# Fitting a nanobody to a helical face of a phosphotransferase

Picture a tryptophan on a helical stretch of our target, a phosphotransferase, its broad ring available to an approaching protein. Beside it ran a mix of polar and hydrophobic side chains, with a proline-rich loop nearby. The binder was a nanobody, numbered here sequentially along its chain. Every structure was computed, and each change in binding reflected a model's assessment of the interface, not a measurement.

Target sequence: MFVITGIQASGKSTVAQLLAERLPRSVHVRGDGFRRMVVNGRADMTPTPSPEALDQLRLRHRLTATVSEGYTRAGFTVVAQDVILGEHLAEMVAMIKTRPLSVVVLAPRPEVVAEREAARGKNAYDAWAIQQLDHILRRQTPRIGLWLDTSDQTPAETVEDILAHAHSEP

Starting nanobody: QVQLQESGGGLVQAGGSLRLSCAASGNIRSTAVMGWYRQAPGKEREFVAAINDDGNTGYADSVKGRFTISRDNAKNTVYLQMNSLKPEDTAVYYCASFGSGYWGQGTQVTVSS

Computed backbone of the complex, before any changes:
């Protein structure tokens, strides 16, 4: 099983999809899909989240772990992808029973993330918010798994690095 | 675990100043981005200001130019200097550790007209 994390607009979804495409029986589990299933009462994450937003984020991570275990029991290799920062990364790893487990943290420079966000025409996060998310990633997230500076990589190059290091056990 | 303790709230006349303090203890790694929210009676909690451990700051538009956030990393303490206070600044002010979602107990600020 793979867990792909990083800040918003770090390329997680593209990398996770391409990685899953390189695997024989594979599933890409998108954490944002569970967020979008909430019709009423949705509390979205911000750089300064409400208690309810944090509760829903933890729920989303639990659902990701549960769905991933289901596909693993059915003989699929799962690539799970979400925004998993700070103490949430250790919590997520503790919830996952599947082994081997490869954790990958995409850590491009925050200015590269800001350029990518602006170029996509999405204004969900301004440059200041992106820098604070990067700060949380680098300063508060435990050093679990493979950390990649993807600033100067294509998604395909990133997938090759993940595959080359996937068997580096904790 | 992070524990956050606010101080410095009180009653002040419009146009006056207050300085809030927030002391952090416990897992200091979870304090890389710190700041303040406020909640007036019957209203939702709103963002006021934030600062990271490199001194980068952000402010809500309603307080920009009147409030200044700063931090002393050696003391693990964040400060909010509030100048030119208005009655609409009356609220409970909460210190927060951003990303990890730790909150202080809050400190009352009351601005009389």
């Amino acid at each position: 099983m793979f867990v792909i994390t990083g800040i918003q607009a770090s390329g997680k979804s593209t990398v996770a999809q391409l990685l899953a495409e390189r695997l024989p029986r594979s599933v890409h589990v998108r954490g944002d899909g569970f967020r979008r299933m909430v019709v009423n009462g949705r509390a979205d994450m911000t750089p300064t989240p409400s208690p309810e937003a944090l509760d829903q984020l933890r729920l989303r991570h639990r659902l990701t772990a549960t769905v991933s275990e289901g596909y693993t029991r059915a003989g699929f290799t799962v690539v799970a992808q979400d925004v998993i920062l700070g103490e949430h990364l250790a919590e997520m790893v503790a919830m996952i029973k599947t082994r081997p487990l490869s954790v990958v943290v995409l850590a491009p420079r925050p200015e590269v993330v800001a350029e990518r966000e602006a170029a996509r025409g999405k204004n969900a996060y301004d440059a200041w918010a992106i820098q604070q998310l990067d700060h949380i990633l680098r300063r508060q997230t435990p050093r679990i798994g493979l950390w990649l500076d993807t600033s100067d990589q294509t998604p395909a190059e990133t997938v090759e690095d993940i595959l080359a290091h996937a068997h580096s056990e904790p | 675990q992070v524990q956050l303790q606010e101080s410095g709230g009180g009653l002040v006349q419009a146009g006056g100043s207050l300085r809030l303090s927030c002391a952090a203890s416990g897992n200091i790694r979870s304090t890389a981005v710190m700041g303040w929210y406020r909640q007036a009676p019957g209203k939702e909690r709103e963002f006021v200001a934030a600062i990271n451990d490199d001194g980068n700051t952000g402010y809500a538009d309603s307080v920009k130019g009147r409030f200044t956030i700063s931090r002393d990393n050696a003391k693990n303490t964040v400060y909010l200097q509030m100048n030119s206070l208005k009655p609409e600044d009356t609220a409970v002010y909460y210190c927060a550790s951003f990303g990890s979602g730790y909150w202080g107990q809050g400190t009352q600020v009351t601005v009389s007209s």

That tryptophan was the target's W128. At the start, the binder's CDR2 reached W128, Q132, H135 and R139, while CDR1 lay against Q132, I136, R139 and Q140. Each trial altered the working design, meaning the best so far, and was compared with it.

## 1. Positions 32 and 99

With A32→V/G99→F, predicted affinity rose. In CDR1, alanine had touched the target's R139 and Q140; valine gave up a backbone hydrogen bond to Q140 but also reached H135 and I136. In CDR3, glycine had only grazed the target, whereas phenylalanine packed against P47, L133 and I136 and formed a backbone hydrogen bond with P47. The binder's R29 also gained a backbone bond to Q140. Covering more hydrophobic surface probably helped, though the replacements were not separated. Both entered the working design.

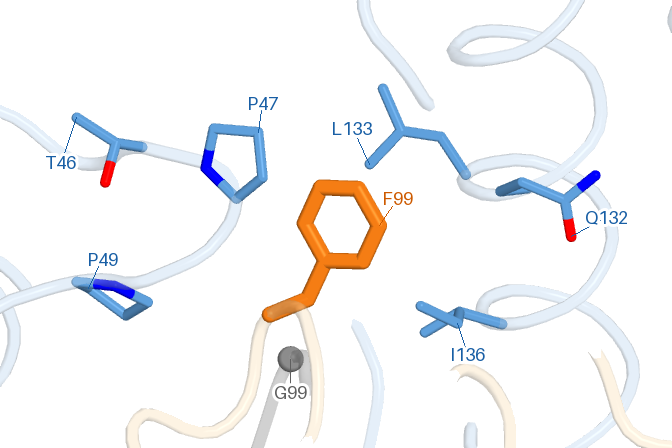
G99→F near P47, L133 and I136, with the old side chain gray, the new one orange and target residues blue. Here and below, any dashes link polar atoms that lie close in one sampled model; the description keeps to bonds found in a majority of the models.

## 2. Positions 29 and 56

R29→Y/N56→Y was predicted to be harmful. The backbone of R29 had bonded to the target's Q140, and N56 in CDR2 had brushed W128 and Q132. The model could not place the variant reliably, so neither tyrosine could be singled out, and both were dropped.

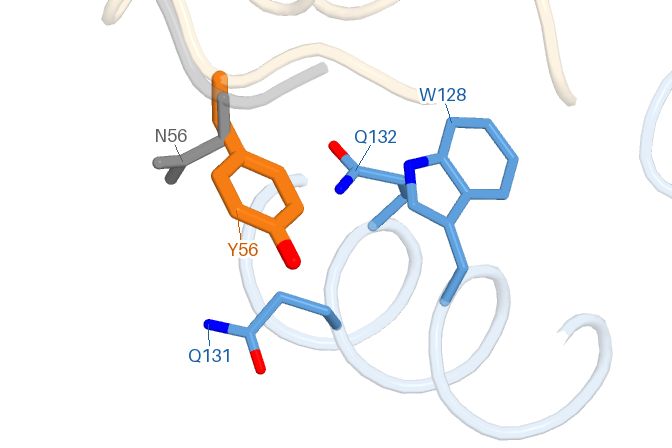
N56→Y beside the target's W128, Q131 and Q132.

## 3. Positions 30, 32 and 99

Predicted affinity fell with S30→R/V32→A/F99→G. This undid both earlier replacements and put an arginine where a CDR1 serine had skimmed the target's Q140. No trustworthy pose emerged. Losing the hydrophobic contacts was a plausible cause, although the arginine may have contributed. V32 and F99 stayed.

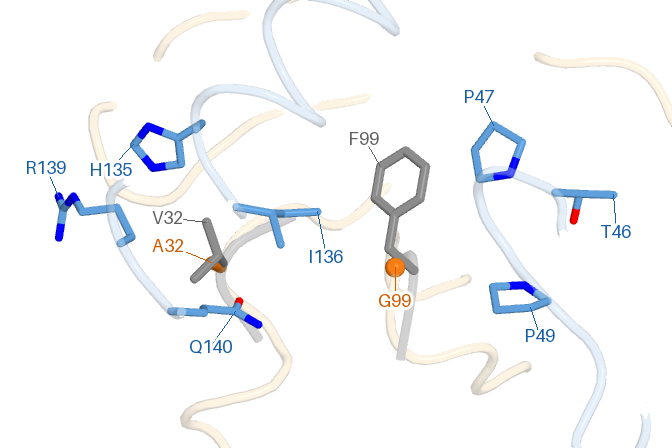
F99→G/V32→A with the target's P47, H135, I136, R139 and Q140.

## 4. Position 98

F98→M, alone, increased predicted affinity. The CDR3 phenylalanine had rested on the target's P47; methionine only lightly touched P47, W128 and I136. A flexible chain may have fitted more easily than a rigid ring, but the contacts did not explain the gain. M98 was carried forward.

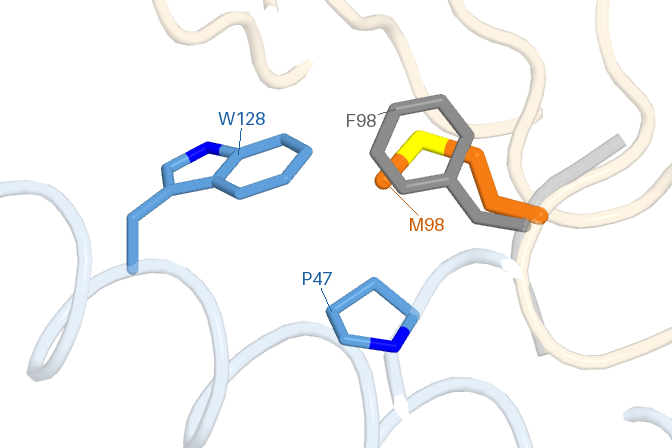
F98→M near the target's P47 and W128.

## 5. Positions 51 and 100

I51→V/S100→Y left predicted affinity about level. Neither CDR2 residue at 51 made steady contact. In CDR3, tyrosine turned serine's glancing contact with the target's Q140 into a hydrogen bond. At the target's E87, the binder's R29 gained a salt bridge as N27 lost a hydrogen bond, and V32 slipped off R139. These changes may have cancelled out, and the pair was not kept.

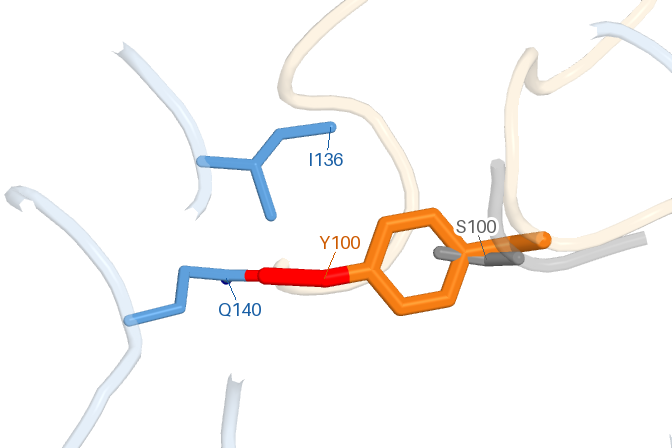
S100→Y beside the target's I136 and Q140.

## 6. Position 32

Predicted affinity decreased with V32→G. Valine had packed against the target's H135, I136, R139 and Q140; glycine offered just a backbone hydrogen bond to Q140. This single replacement suggested that the side chain's packing was worth more than that bond. Valine remained.

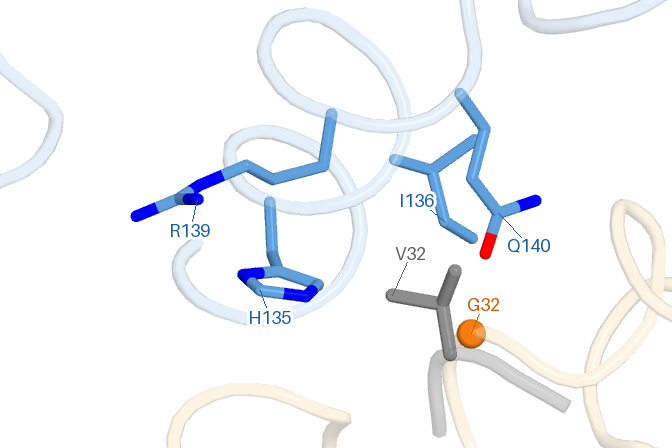
V32→G facing the target's H135, I136, R139 and Q140.

## 7. Positions 31 and 50

T31→I/A50→L sent predicted affinity sharply down. T31 in CDR1 had hardly met the target's Q140, while A50 in CDR2 had sat against W128. Leucine may have been too large beside that ring, but with two replacements and no dependable pose, this was only a guess. Both were discarded.

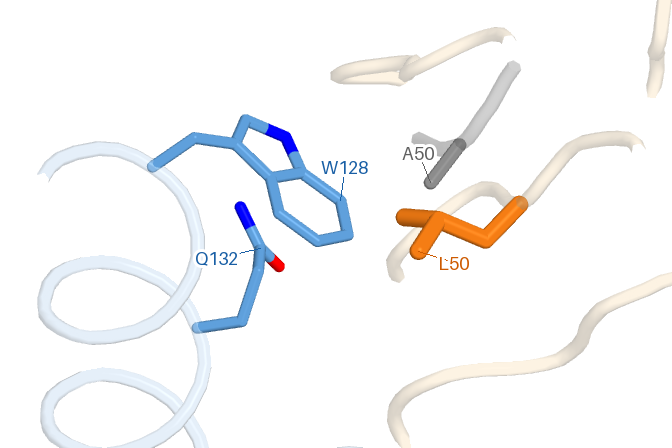
A50→L next to the target's W128 and Q132.

## 8. Position 99

F99→E was predicted to be very harmful. Phenylalanine had nestled among the target's P47, Q132, L133 and I136, and with glutamate the model found no convincing arrangement. A charge would be costly to bury in such largely hydrophobic surroundings, which likely explained the loss. F99 was retained.

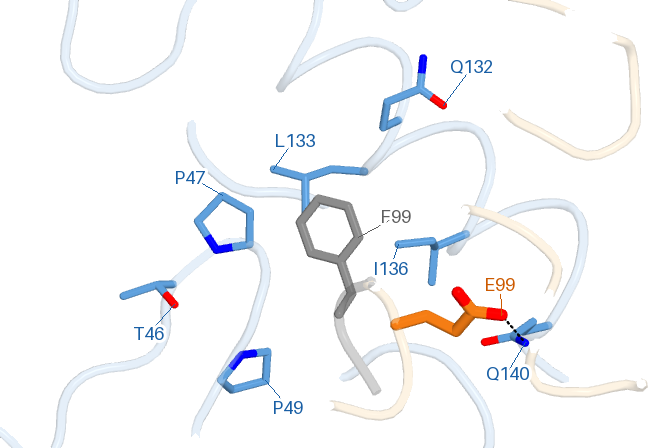
F99→E amid the target's P47, Q132, L133 and I136.

## 9. Positions 57, 58 and 100

Predicted affinity increased with T57→I/G58→I/S100→N. In CDR2, position 57 lost its backbone hydrogen bond to the target's W128, but I58 packed on A124 and W128, where glycine had barely reached the ring. N100 hydrogen-bonded to Q140.

Elsewhere, the binder's V33 settled against W128, and Y37 and M98 engaged Y125, while R29 and N56 lost bonds to Q140 and Q132. Fuller coverage of the two aromatic rings was a plausible reason for the gain, though no replacement was isolated. All three joined the working design.

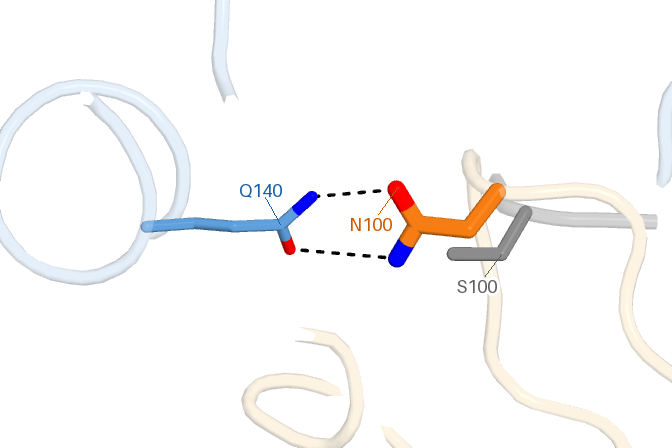
S100→N beside the target's Q140.

## 10. Positions 54 and 56

D54→G/N56→S was predicted to be essentially harmless. Serine preserved the CDR2 hydrogen bond to the target's W128, while glycine surrendered a salt bridge to R139 and most contact with H135. Perhaps the neighboring D53, also paired with R139, was enough. With no gain, the working design stood.

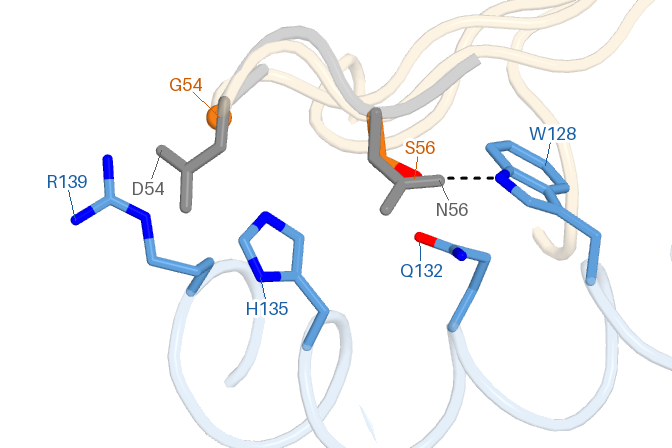
N56→S/D54→G with the target's W128, Q132, H135 and R139.

## 11. Positions 51, 58 and 99

With I51→L/I58→L/F99→S, predicted affinity fell steeply. Position 51 still only grazed the target's W128, and L58 held that ring while trading A124 for Y125. Serine at 99 kept the backbone bond to P47 but packed only on I136, giving up P47, A129, Q132 and L133. The binder's N100 also lost its bond to Q140. The missing ring was the likeliest cause, consistent with the glutamate result. None was kept.

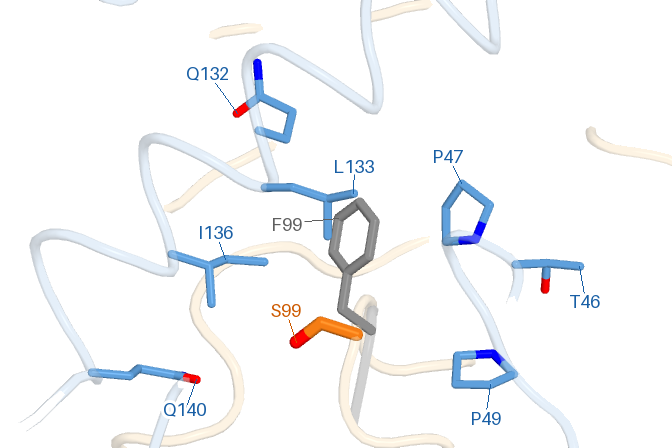
F99→S among the target's P47, Q132, L133 and I136.

## 12. Positions 28 and 56

Predicted affinity hardly moved with I28→T/N56→S. Position 28 in CDR1 had no lasting contact either way, and serine again took over asparagine's hydrogen bond to the target's W128. Either small polar residue seemed adequate at 56. The working design was unchanged.

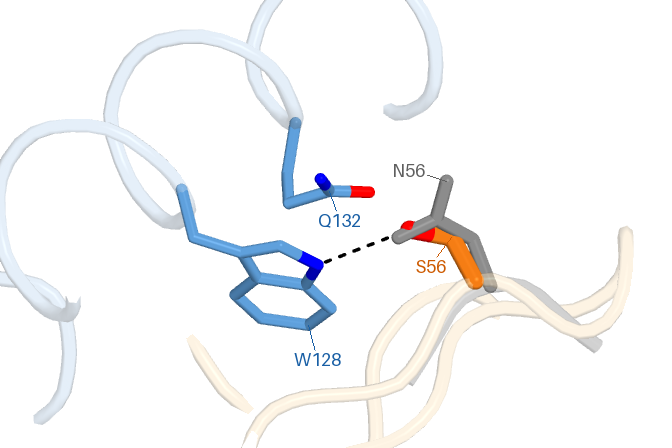
N56→S near the target's W128 and Q132.

## 13. Positions 30, 33 and 100

S30→T/V33→W/N100→I brought a large decrease in predicted affinity, and the nanobody shifted. T30 pressed on the target's E87, which serine had only brushed. W33 kept Q132 and I136 but lost valine's contact with W128. I100 gave up the Q140 bond, instead touching the target's G86 and bonding through its backbone to the target's R58. The binder's V32 left H135 and I136. A bulky tryptophan may have pushed the interface out of register, though it was not tested alone. All three were dropped.

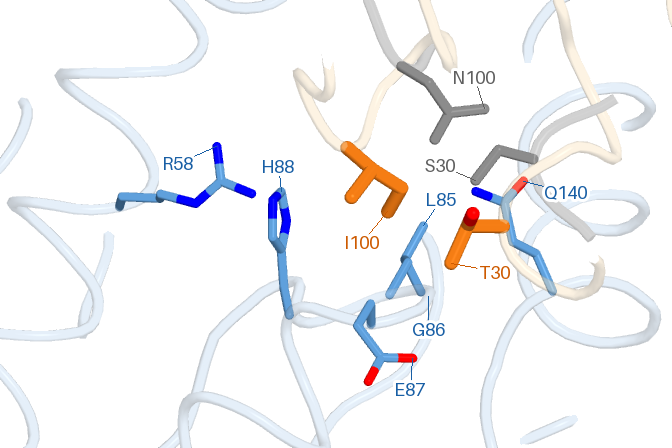
N100→I/S30→T with the target's R58, G86, E87 and Q140.

## 14. Positions 32 and 100

For V32→F/N100→L, predicted affinity fell. Despite its size, phenylalanine touched only the target's R139 and Q140, losing H135 and I136. Leucine could not replace asparagine's hydrogen bond to Q140 and merely skimmed P49 and L54. The binder's M98 also left Y125. Either replacement could have been responsible, and neither was adopted.

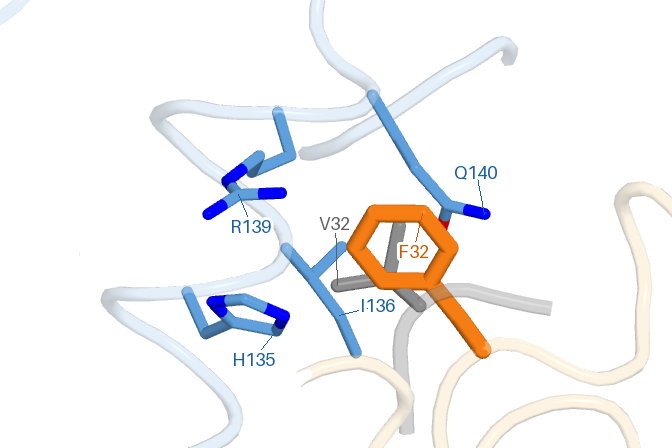
V32→F facing the target's H135, I136, R139 and Q140.

## 15. Positions 30 and 57

S30→I/I57→L made little difference to predicted affinity. I30 packed against the target's E87 and Q140, which serine had scarcely touched, and position 57 stayed on the fringe of W128. Hydrophobic contact with those polar residues apparently offered little, so the working design was kept.

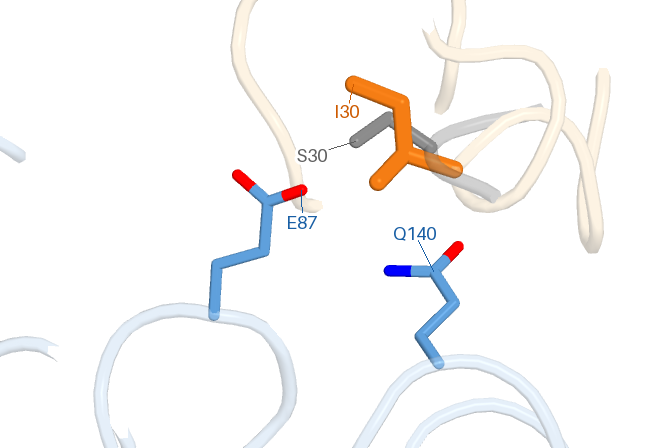
S30→I beside the target's E87 and Q140.

## 16. Positions 32, 57 and 98

V32→P/I57→T/M98→L lowered predicted affinity. Of valine's partners on the target, proline retained only Q140. Position 57 still made just faint contact with W128, while L98 rested on P47 instead of Y125 and W128. The binder's N56 regained its bond to Q132, but N52 and D54 lost packing on H135, and I58 left A124. Thinner packing along the helical face probably outweighed the recovered bond, and the replacements were set aside.

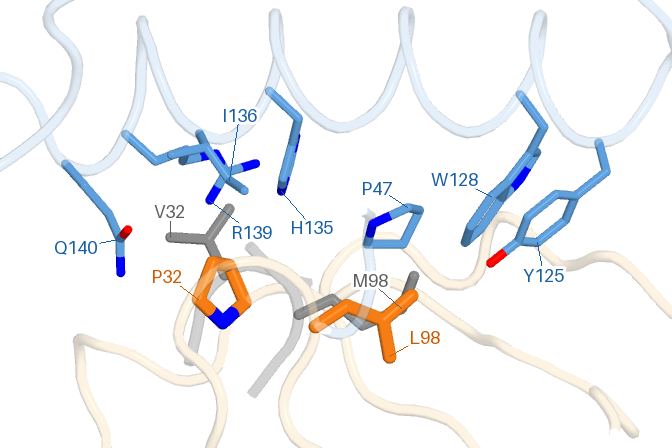
V32→P/M98→L with the target's P47, Y125, W128, I136 and Q140.

## What the predictions favored

The best design came from trial 9 and carried A32→V/T57→I/G58→I/F98→M/G99→F/S100→N. Its predicted affinity was far above the starting nanobody's, and its interface was modelled with confidence.

Final nanobody: QVQLQESGGGLVQAGGSLRLSCAASGNIRSTVVMGWYRQAPGKEREFVAAINDDGNIIYADSVKGRFTISRDNAKNTVYLQMNSLKPEDTAVYYCASMFNGYWGQGTQVTVSS

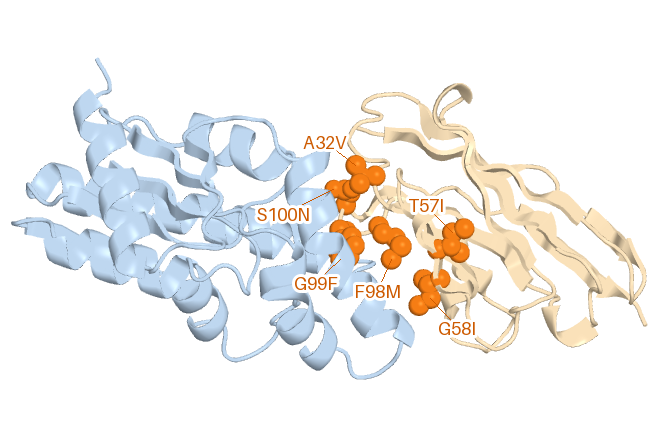
The whole final complex, with the target pale blue, the binder pale orange and side chains that differ from the start as orange spheres.

Above all, the predictions favored a large hydrophobic ring at binder position 99, between the target's P47, L133 and I136, and a compact, branched valine at 32, reaching H135 and I136. Around the target's Y125 and W128, they favored methionine at 98 over phenylalanine, in a design with isoleucine at 58 and small residues at 33 and 50.

Polar partners completed the interface: the binder's N52 for the target's Q132, D53 for H135 and R139, asparagine or serine at 56 for W128, and N100 for Q140. The value of these individual bonds was less certain, and the second salt bridge, from D54, appeared dispensable.

The clearest things to avoid were glutamate at 99 and glycine at 32. With the caution that other replacements came alongside them, the predictions also disfavored small residues at 99, proline or phenylalanine at 32, aliphatic side chains at 100, and extra bulk at 33 or 50.